A binder for this site must accommodate several positively charged arginines while covering tyrosines and aliphatic side chains on the neighbouring helices. It also faces a loop rich in glycine and serine, which offers little to grip apart from backbone and one long arginine. The target is an ArnR1-like winged helix-turn-helix domain-containing protein from a Candidatus Bathyarchaeota archaeon, and the binder is an antibody Fv.

Target sequence: MRGGARREGTPRLDGLRRFLKAVKELGPTSVYHAARESGLPYITAYRYTRYCLEKGLMASLRESGRGSLQLILTERGQKLLEALKALAAPEPAA

Starting Fv: VH: QVQLQQSGAELARPGASVKLSCKASGYTIAYFPMSWVKQRTGQGLEWIGENAIFLDFTYHNEKFRGKATLTADKSSSTAYVQLSSLTSEDSAVYFCARVFPELGLDYWGQGTLVTVSA VL: DVLMTQTPLSLPVSLGDQASISCRSSQSLLDKYGDNLLEWYLQKPGQSPKLLIYKASNRASGVPDRFSGSGSGTDFTLKISRVEAEDLGVYYCFQSKKNPLTFGGGTKLEIK

The two are predicted to dock like this:
């Protein structure tokens, strides 16, 4: 039953972890720069942004100019990032 | 193929309002902001504002606050600009243009002519 | 507001010539990532504008390599190495760093 997954609104856990990490490290940051840092295609990063804003995992800071949406992690987003890092626990401290 | 199809020309009297439409196809309108640009006959380009459609938020050129209202209907894939309290200074071609963040206005509509005359 | 000053206002050329258009901003367009938020657009007669260059020096998709952008901070240049008939029209620079976003006054590239 591999071909039936059409859920583009719910992030994949590995991509979400990378996206949350990128926003934490870069923040405040744009969707474009967070996408580049996380290795996500831009459209995927935009969908993750919608999800994270809706779930209270990120907040936006609005600045002047194009692409003025600046993302930061909320406390809830920080906790999710820590949980997702724990699920990827085989990562050594190198 | 991304296309922005704008509504037809408008002839209006001073003091009226008009609502111009810009129908998007070939992409999901909610993921990209939409800019609106004014061009008076034989003159340059002037940025009106940008509707960050996903956020339901508008970045206004303050010159156009109260004059131009930017909205969108995601279900019909259509963006709008409503121009209120029209004067002859509002006679112009109005373009919609998709914003690809960090790059630019990568697709433009064909423009809608608004003529305001007594 | 960021004032965008283009020179010249009109640039008559012969086909095959190099053309050079200047754009100066009243404030730096360099963002915190080191990108210059400056774009170039061409509006051919009777048409909508078309994106040529973004971030001062990157050609948009489908733009011939005879177009090149350069500059940083407040001084920017668009060059066309060999002008073709399809390049005629009005060129606008545009800053996307600070609201209100602003265009330059335009440079008309024309034959003569």
């Amino acid at each position: 039953m591999r071909g039936g997954a059409r859920r583009e609104g719910t992030p994949r856990l590995d991509g979400l972890r990378r996206f949350l990490k990128a926003v934490k490290e870069l923040g405040p940051t744009s969707v474009y720069h967070a996408a580049r840092e996380s290795g996500l295609p831009y459209i995927t990063a935009y969908r993750y942004t919608r999800y994270c804003l809706e779930k209270g995992l990120m907040a936006s800071l609005r600045e002047s100019g194009r692409g003025s949406l600046q993302l930061i992690l909320t406390e809830r987003g920080q906790k999710l990032l820590e949980a997702l890092k724990a699920l990827a626990a085989p990562e050594p401290a190198a | 193929q991304v296309q922005l199809q704008q509504s037809g020309a408008e002839l209006a009297r001073p003091g009226a309002s008009v609502k111009l439409s810009c129908k998007a196809s070939g992409y999901t309108i909610a993921y990209f902001p939409m800019s609106w640009v004014k061009q008076r006959t034989g003159q340059g380009l002037e940025w009106i504002g940008e509707n960050a459609i996903f956020l339901d938020f508008t970045y206004h050129n303050e010159k156009f606050r109260g004059k131009a209202t930017l909205t969108a209907d995601k279900s019909s894939s259509t963006a709008y600009v409503q121009l209120s309290s029209l004067t002859s200074e509002d006679s112009a071609v109005y373009f919609c243009a998709r914003v690809f963040p960090e790059l630019g206005l990568d697709y433009w509509g064909q423009g809608t002519l608004v003529t305001v005359s007594a | 507001d960021v004032l965008m000053t283009q020179t010249p206002l009109s640039l008559p050329v012969s086909l095959g010539d190099q053309a050079s258009i200047s754009c100066r901003s009243s404030q730096s367009l360099l963002d915190k990532y080191g990108d210059n938020l400056l774009e170039w657009y061409l509006q051919k007669p009777g048409q909508s504008p078309k994106l040529l260059i973004y971030k001062a020096s990157n050609r948009a998709s489908g733009v011939p390599d005879r177009f090149s952008g350069s500059g940083s901070g407040t001084d920017f240049t668009l060059k066309i190495s060999r002008v073709e008939a399809e390049d005629l029209g009005v060129y606008y620079c545009f800053q996307s760093k600070k609201n209100p976003l602003t265009f330059g006054g335009g440079t008309k590239l024309e034959i003569k």

All structures and binding changes here are computed, and none has been checked by measurement. H: and L: mark heavy- and light-chain residues, numbered sequentially along each chain; residues without a prefix belong to the target. Each step is compared with the baseline, the best design so far.

## Step 1: CDR-H1

H:A30E is predicted to boost binding. Alanine has no consistent partner, whereas glutamate forms a salt bridge with helical R50, a plausible source of the gain. H:E50 also picks up contacts with R66 and G67. This design becomes the baseline.

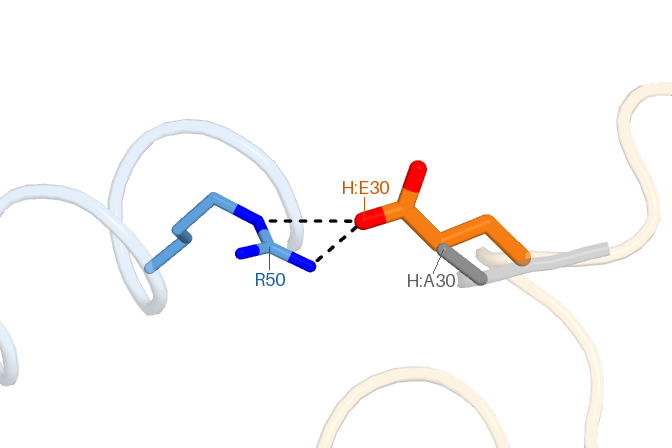
H:A30E beside R50, with the old side chain gray, the new one orange and target residues blue. The close-ups each come from a single predicted structure, whose polar contacts are dashed; a bond that most other predictions lack is treated as absent in the text.

## Step 2: The heavy-chain loops

With H:F32L, H:E50T, H:L103T and H:G104R, the design ranks lower. No reliable pose emerges, so explanations are tentative. The changes remove an aromatic ring from Y42 and I43, and both remove an acid and add a positive charge near R66. The baseline stays.

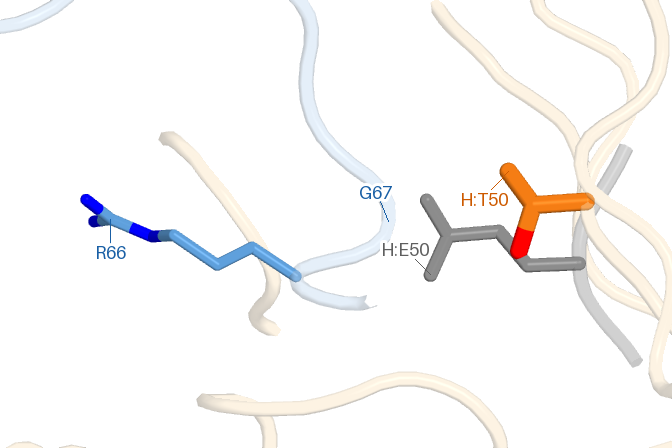
H:E50T with R66 and G67.

## Step 3: CDR-L3

L:N99T leaves the ranking essentially unchanged. Asparagine rests against S64, while threonine hydrogen-bonds to the G65 backbone. The exchange seems roughly even and is not kept.

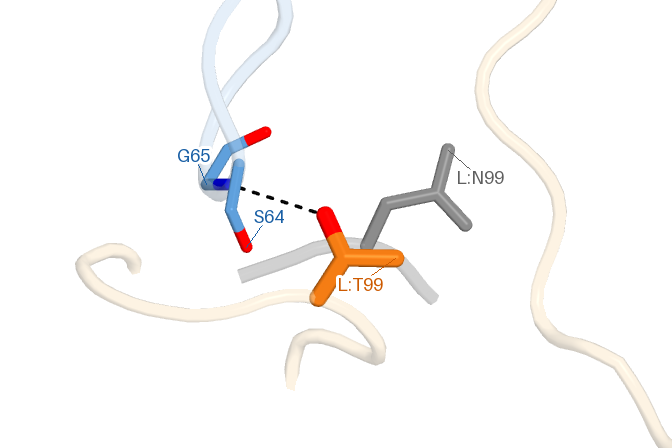
L:N99T with S64 and G65.

## Step 4: CDR-H2 and both third loops

Combining H:A52E, H:E102P, L:K97R and L:N99T, the modelled interface improves greatly. H:P102 keeps the contact with Y32 while giving up a hydrogen bond to S68, which H:Y59 now engages. L:T99 hydrogen-bonds to both S64 and G65, and L:K32 gains a salt bridge with E63. H:E52 and L:R97 only graze the target.

Proline may stiffen CDR-H3, but no single change can take the credit, and L:N99T alone was neutral. All four enter the baseline.

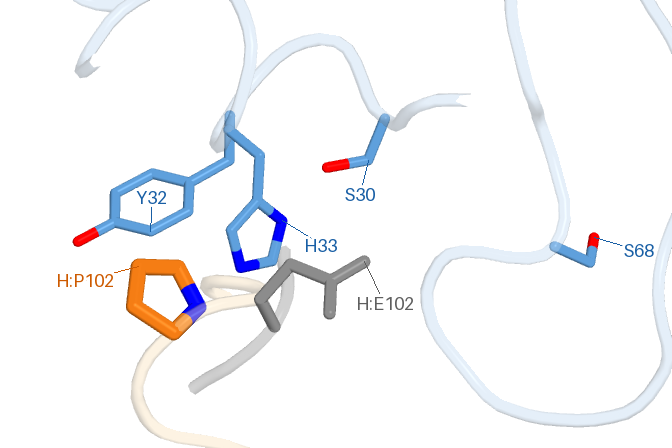
H:E102P with S30, Y32, H33 and S68.

## Step 5: Around the glycine-rich loop

H:G104D, L:S96T and L:R97K rank much lower, and the complex cannot be modelled reliably. In the baseline, L:S96 lies against R66 and shares a backbone-to-backbone hydrogen bond with it. A branched threonine there, or a side chain at H:104, might crowd this arrangement. None is kept.

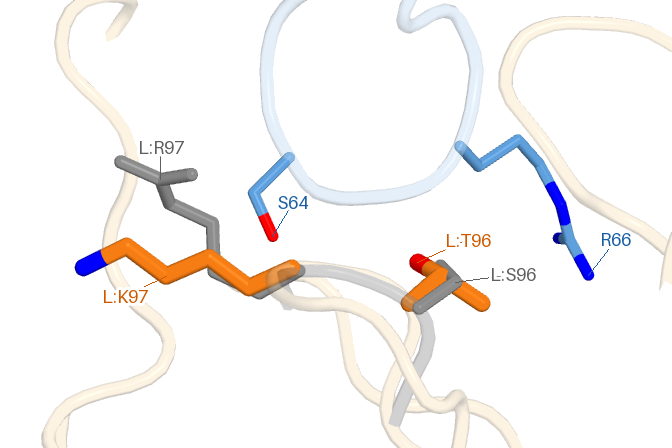
L:S96T and L:R97K near S64 and R66, overlaid on the earlier design's pose.

## Step 6: Across three loops

The modelled interface deteriorates sharply with H:Y31L, H:P102R and L:S96W, leaving no trustworthy pose. The changes remove the ring lying against I43 and Y46, put a charge where proline meets Y32, and add bulk beside R66. Any could be responsible, and the baseline stands.

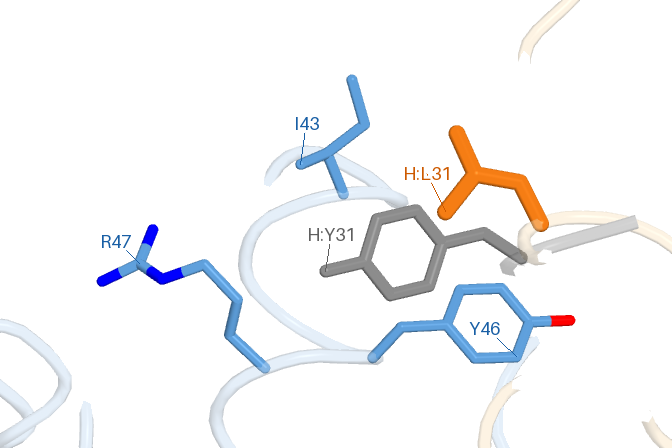
H:Y31L with I43, Y46 and R47.

## Step 7: The base of CDR-H3

H:L105M is predicted to diminish binding. Both side chains merely brush R66. Elsewhere, H:E50 gains a salt bridge with R66 and H:P101 meets Y42, but the H:F54 backbone loses its hydrogen bond to R50. These mixed shifts do not clearly explain the result, and leucine stays.

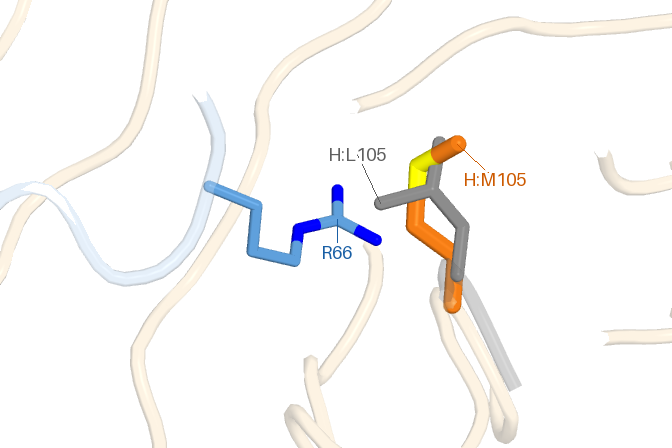
H:L105M beside R66.

## Step 8: Exchanging rings

H:Y31H, H:L55F, L:Y33L and L:F94W together rank far lower, with the binding geometry left uncertain. In the baseline, H:L55 nestles against L53 and L69, while L:Y33 hydrogen-bonds to T29 and leans on H33. Leucine cannot supply that side-chain bond, though the loss may have several causes. The set is dropped.

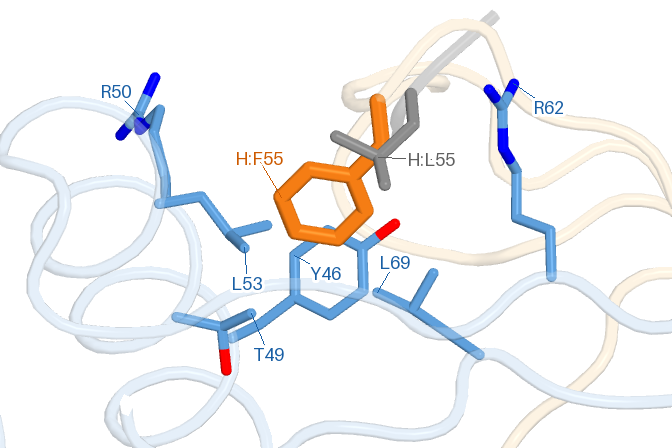
H:L55F with Y46, T49, R50, L53, R62 and L69.

## Step 9: The light chain

A large drop in predicted binding follows L:Y33F, L:F94L and L:R97G. Phenylalanine still meets H33 and reaches L26, but lacks the hydroxyl that bonded to T29. The other two positions had only marginal contacts. The salt bridge to E63 and the backbone bonds of H:Y31 and H:F54 also disappear, suggesting a wider shift. The baseline holds.

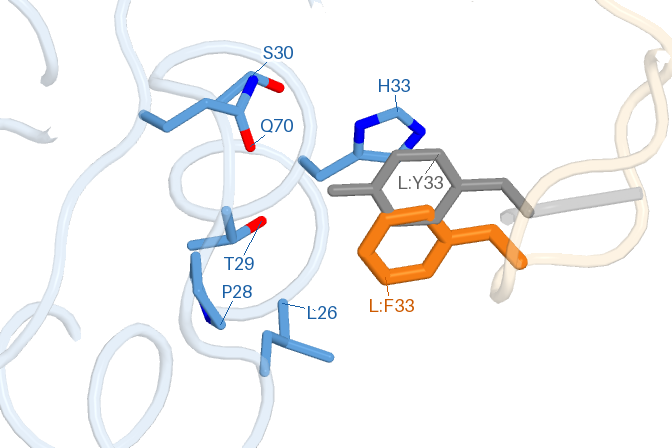
L:Y33F with L26, P28, T29, S30, H33 and Q70.

## Step 10: Side-chain size

With H:F32V, H:E52D and H:G104A, the design ranks much lower and has no dependable pose. Valine probably covers Y42 less well than phenylalanine, aspartate shortens the acid's reach, and alanine restricts a backbone that glycine leaves flexible. Their effects cannot be separated, and none is retained.

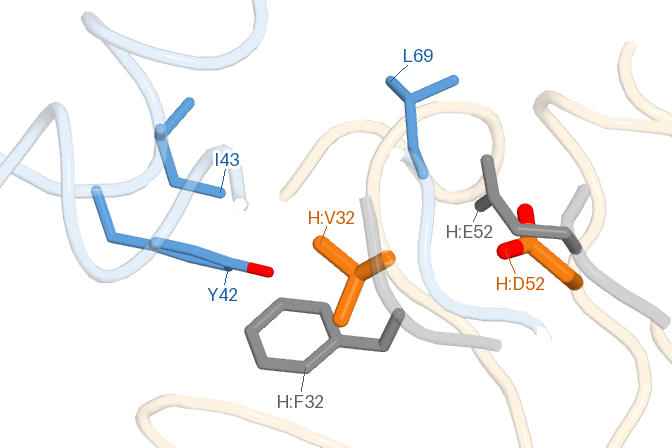
H:F32V and H:E52D with Y42, I43 and L69.

## Step 11: Along the helix

H:E30D, H:Y31H, H:L55F and H:P101V are predicted to diminish binding strongly. Aspartate loses the R50 salt bridge, probably because it is one methylene shorter. Histidine keeps I43 but loses Y42 and Y46. H:F55 adds contacts with Y46 and T49 as H:F54 leaves T49, and H:V101 remains peripheral. Extra contact at one position does not ensure a better design, and the set is discarded.

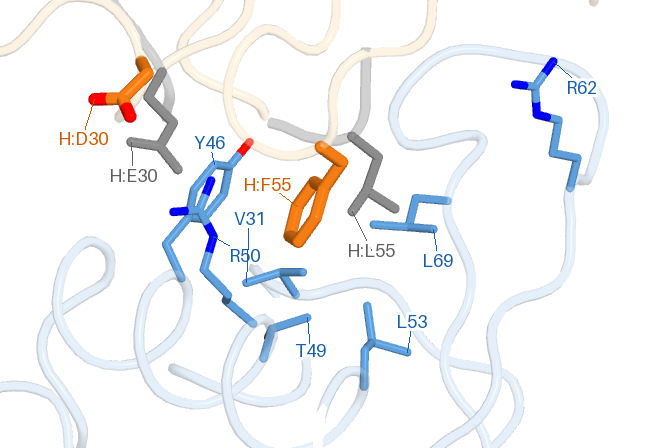
H:L55F and H:E30D with Y46, T49, R50, L53, R62 and L69.

## Step 12: The two tyrosines

Under H:Y31W, H:L103I and L:Y33F, the modelled interface deteriorates markedly. Tryptophan lies against Y46, R47 and R50, giving up I43 and the backbone bond to Y42. Its bulk may displace neighbours, since H:F32 leaves Y42 and H:F54 loses its bond to R50. L:F33 again lacks the T29 bond, and H:I103 makes no steady contact. The baseline is unchanged.

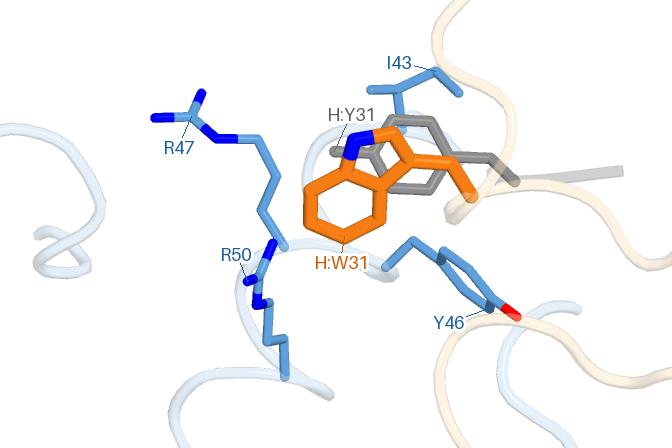
H:Y31W with I43, Y46, R47 and R50.

## Step 13: CDR-H2 and CDR-L1

H:L55G, H:Y59R and L:Y33P rank far below the baseline and yield no convincing pose. Glycine removes the side chain covering L53 and L69, and proline removes the ring beside H33. Arginine replaces a tyrosine that hydrogen-bonds to R62 and S68, possibly introducing repulsion. All are set aside.

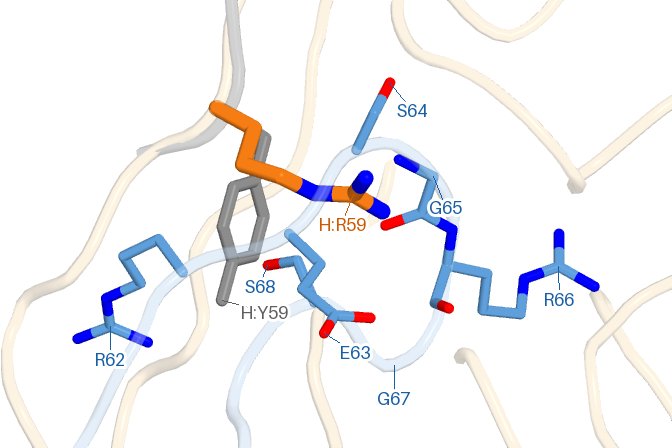
H:Y59R beside target residues R62 to S68, overlaid on the earlier design's pose.

## Step 14: The end of CDR-L3

L:L101V alone is predicted to diminish binding substantially. Leucine sits against G65, whereas valine only skims G65 and R66, and the salt bridge from L:K32 to E63 is lost. Since glycine has no side chain to extend, the binder probably has to supply the reach. Leucine stays.

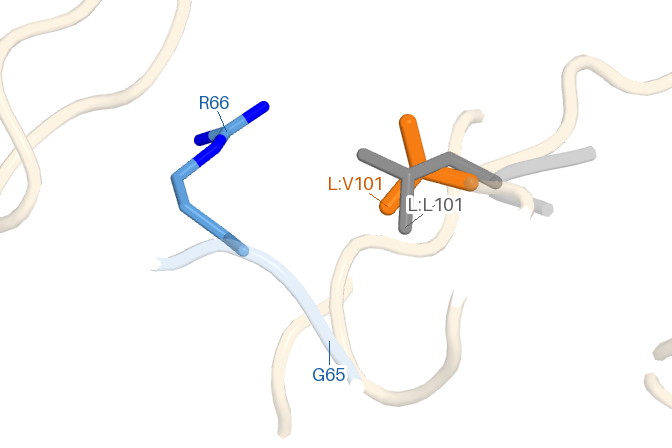
L:L101V with G65 and R66.

## Step 15: CDR-H1 and CDR-H3

The modelled interface improves with H:T28D, H:P101I and H:L105M. Isoleucine settles against R66 and G67, where proline made little contact. H:E50 forms a salt bridge with R66, L:L101 reaches R66, and L:Y33 adds a bond to the S30 backbone.

H:D28 has no steady partner, and H:M105, unfavorable alone, remains marginal. Closer enclosure of R66 is a plausible explanation, although no change is isolated here. All three join the baseline.

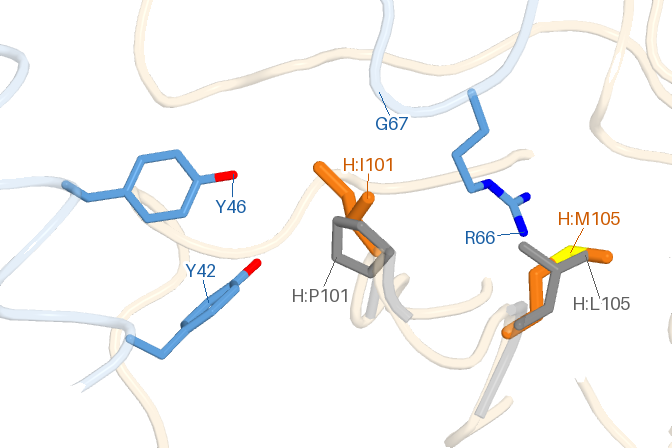
H:P101I and H:L105M with Y42, Y46, R66 and G67.

## Step 16: Around R66

H:I101L, H:G104P, L:S96K and L:L101V rank much lower, with no pose that can be trusted. All four positions border R66. Lysine brings like charge, proline constrains the loop, and L:L101V was already costly alone. The baseline remains.

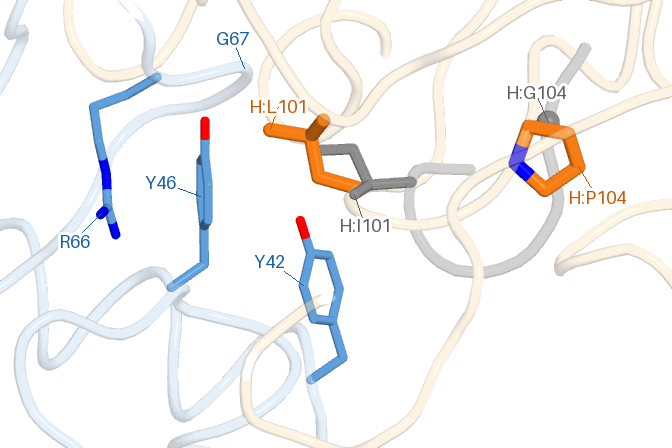
H:I101L and H:G104P with Y42, Y46, R66 and G67.

## Step 17: Three aromatic positions

Predicted binding falls steeply with H:F32W, H:Y59A and L:Y33F. Tryptophan touches I43 as well as Y42, but H:Y31 loses its backbone bond to Y42. Alanine abandons R66, and phenylalanine keeps nonpolar contact while forfeiting hydrogen bonds to T29 and S30. These losses may outweigh the added surface, and nothing is carried forward.

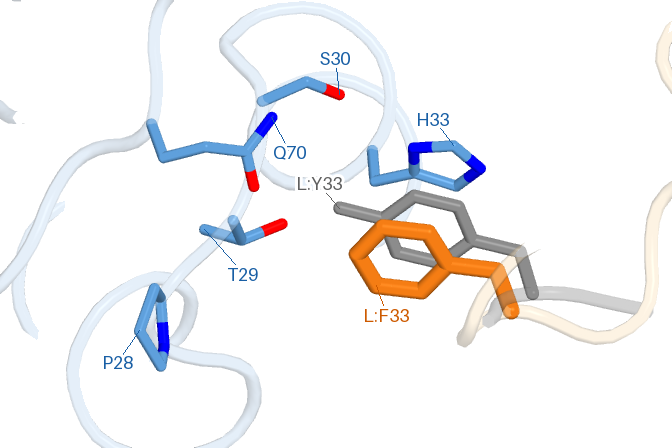
L:Y33F with P28, T29, S30, H33 and Q70.

## Step 18: CDR-H2 and CDR-L3

With H:F54H, H:F57M and L:T99V, the modelled interface deteriorates severely. H:F54 spans Y46, T49, R50 and L69, while the smaller, more polar histidine retains only Y46. Methionine still meets R62, but the salt bridge from H:E52 to R62 disappears. Valine, lacking threonine's hydroxyl, loses the bond to G65. The baseline is retained.

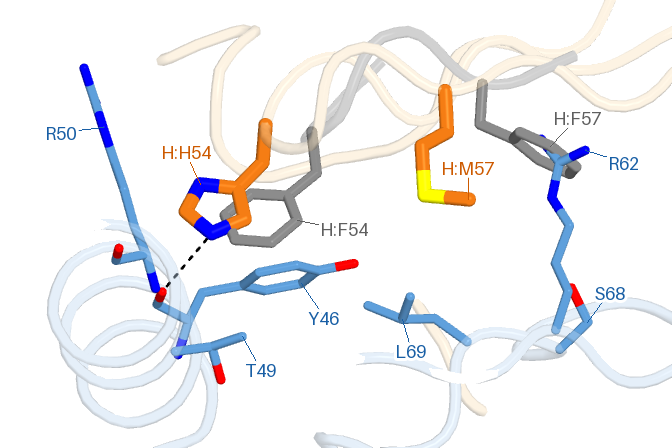
H:F54H and H:F57M with Y46, T49, R50, R62, S68 and L69.

## What this target wants

The best design is the baseline from step 15, which ranks far above the start and has a confidently predicted interface. It carries H:T28D, H:A30E, H:A52E, H:P101I, H:E102P, H:L105M, L:K97R and L:N99T.

Final Fv: VH: QVQLQQSGAELARPGASVKLSCKASGYDIEYFPMSWVKQRTGQGLEWIGENEIFLDFTYHNEKFRGKATLTADKSSSTAYVQLSSLTSEDSAVYFCARVFIPLGMDYWGQGTLVTVSA VL: DVLMTQTPLSLPVSLGDQASISCRSSQSLLDKYGDNLLEWYLQKPGQSPKLLIYKASNRASGVPDRFSGSGSGTDFTLKISRVEAEDLGVYYCFQSRKTPLTFGGGTKLEIK

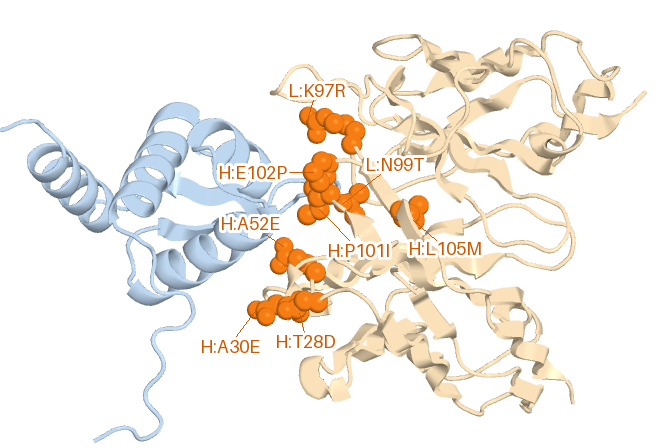
The whole final complex, with the target pale blue, the binder pale orange and side chains that differ from the start as orange spheres.

The predictions favor glutamates that reach the arginines: H:E30 for R50, H:E52 for R62, and H:E50 with L:E39 for R66. Around R66 and its flanking glycines, they favor a close fit from H:I101 and L:L101, with a small L:S96 pairing backbone to backbone and the L:T99 hydroxyl bonding to G65.

On the helices, the favored designs place H:Y31, H:F32 and H:F54 over Y42, I43 and Y46, H:L55 against L53, and H:P102 against Y32. L:Y33 provides both a ring for H33 and hydrogen bonds to T29 and S30.

The predictions argue against shortening L:L101 and, less directly, against shorter acids, lost hydroxyls, resized aromatic rings, replacing H:G104, or adding bulk or positive charge beside R66. Those latter warnings come from combined changes, so the cost of each remains uncertain.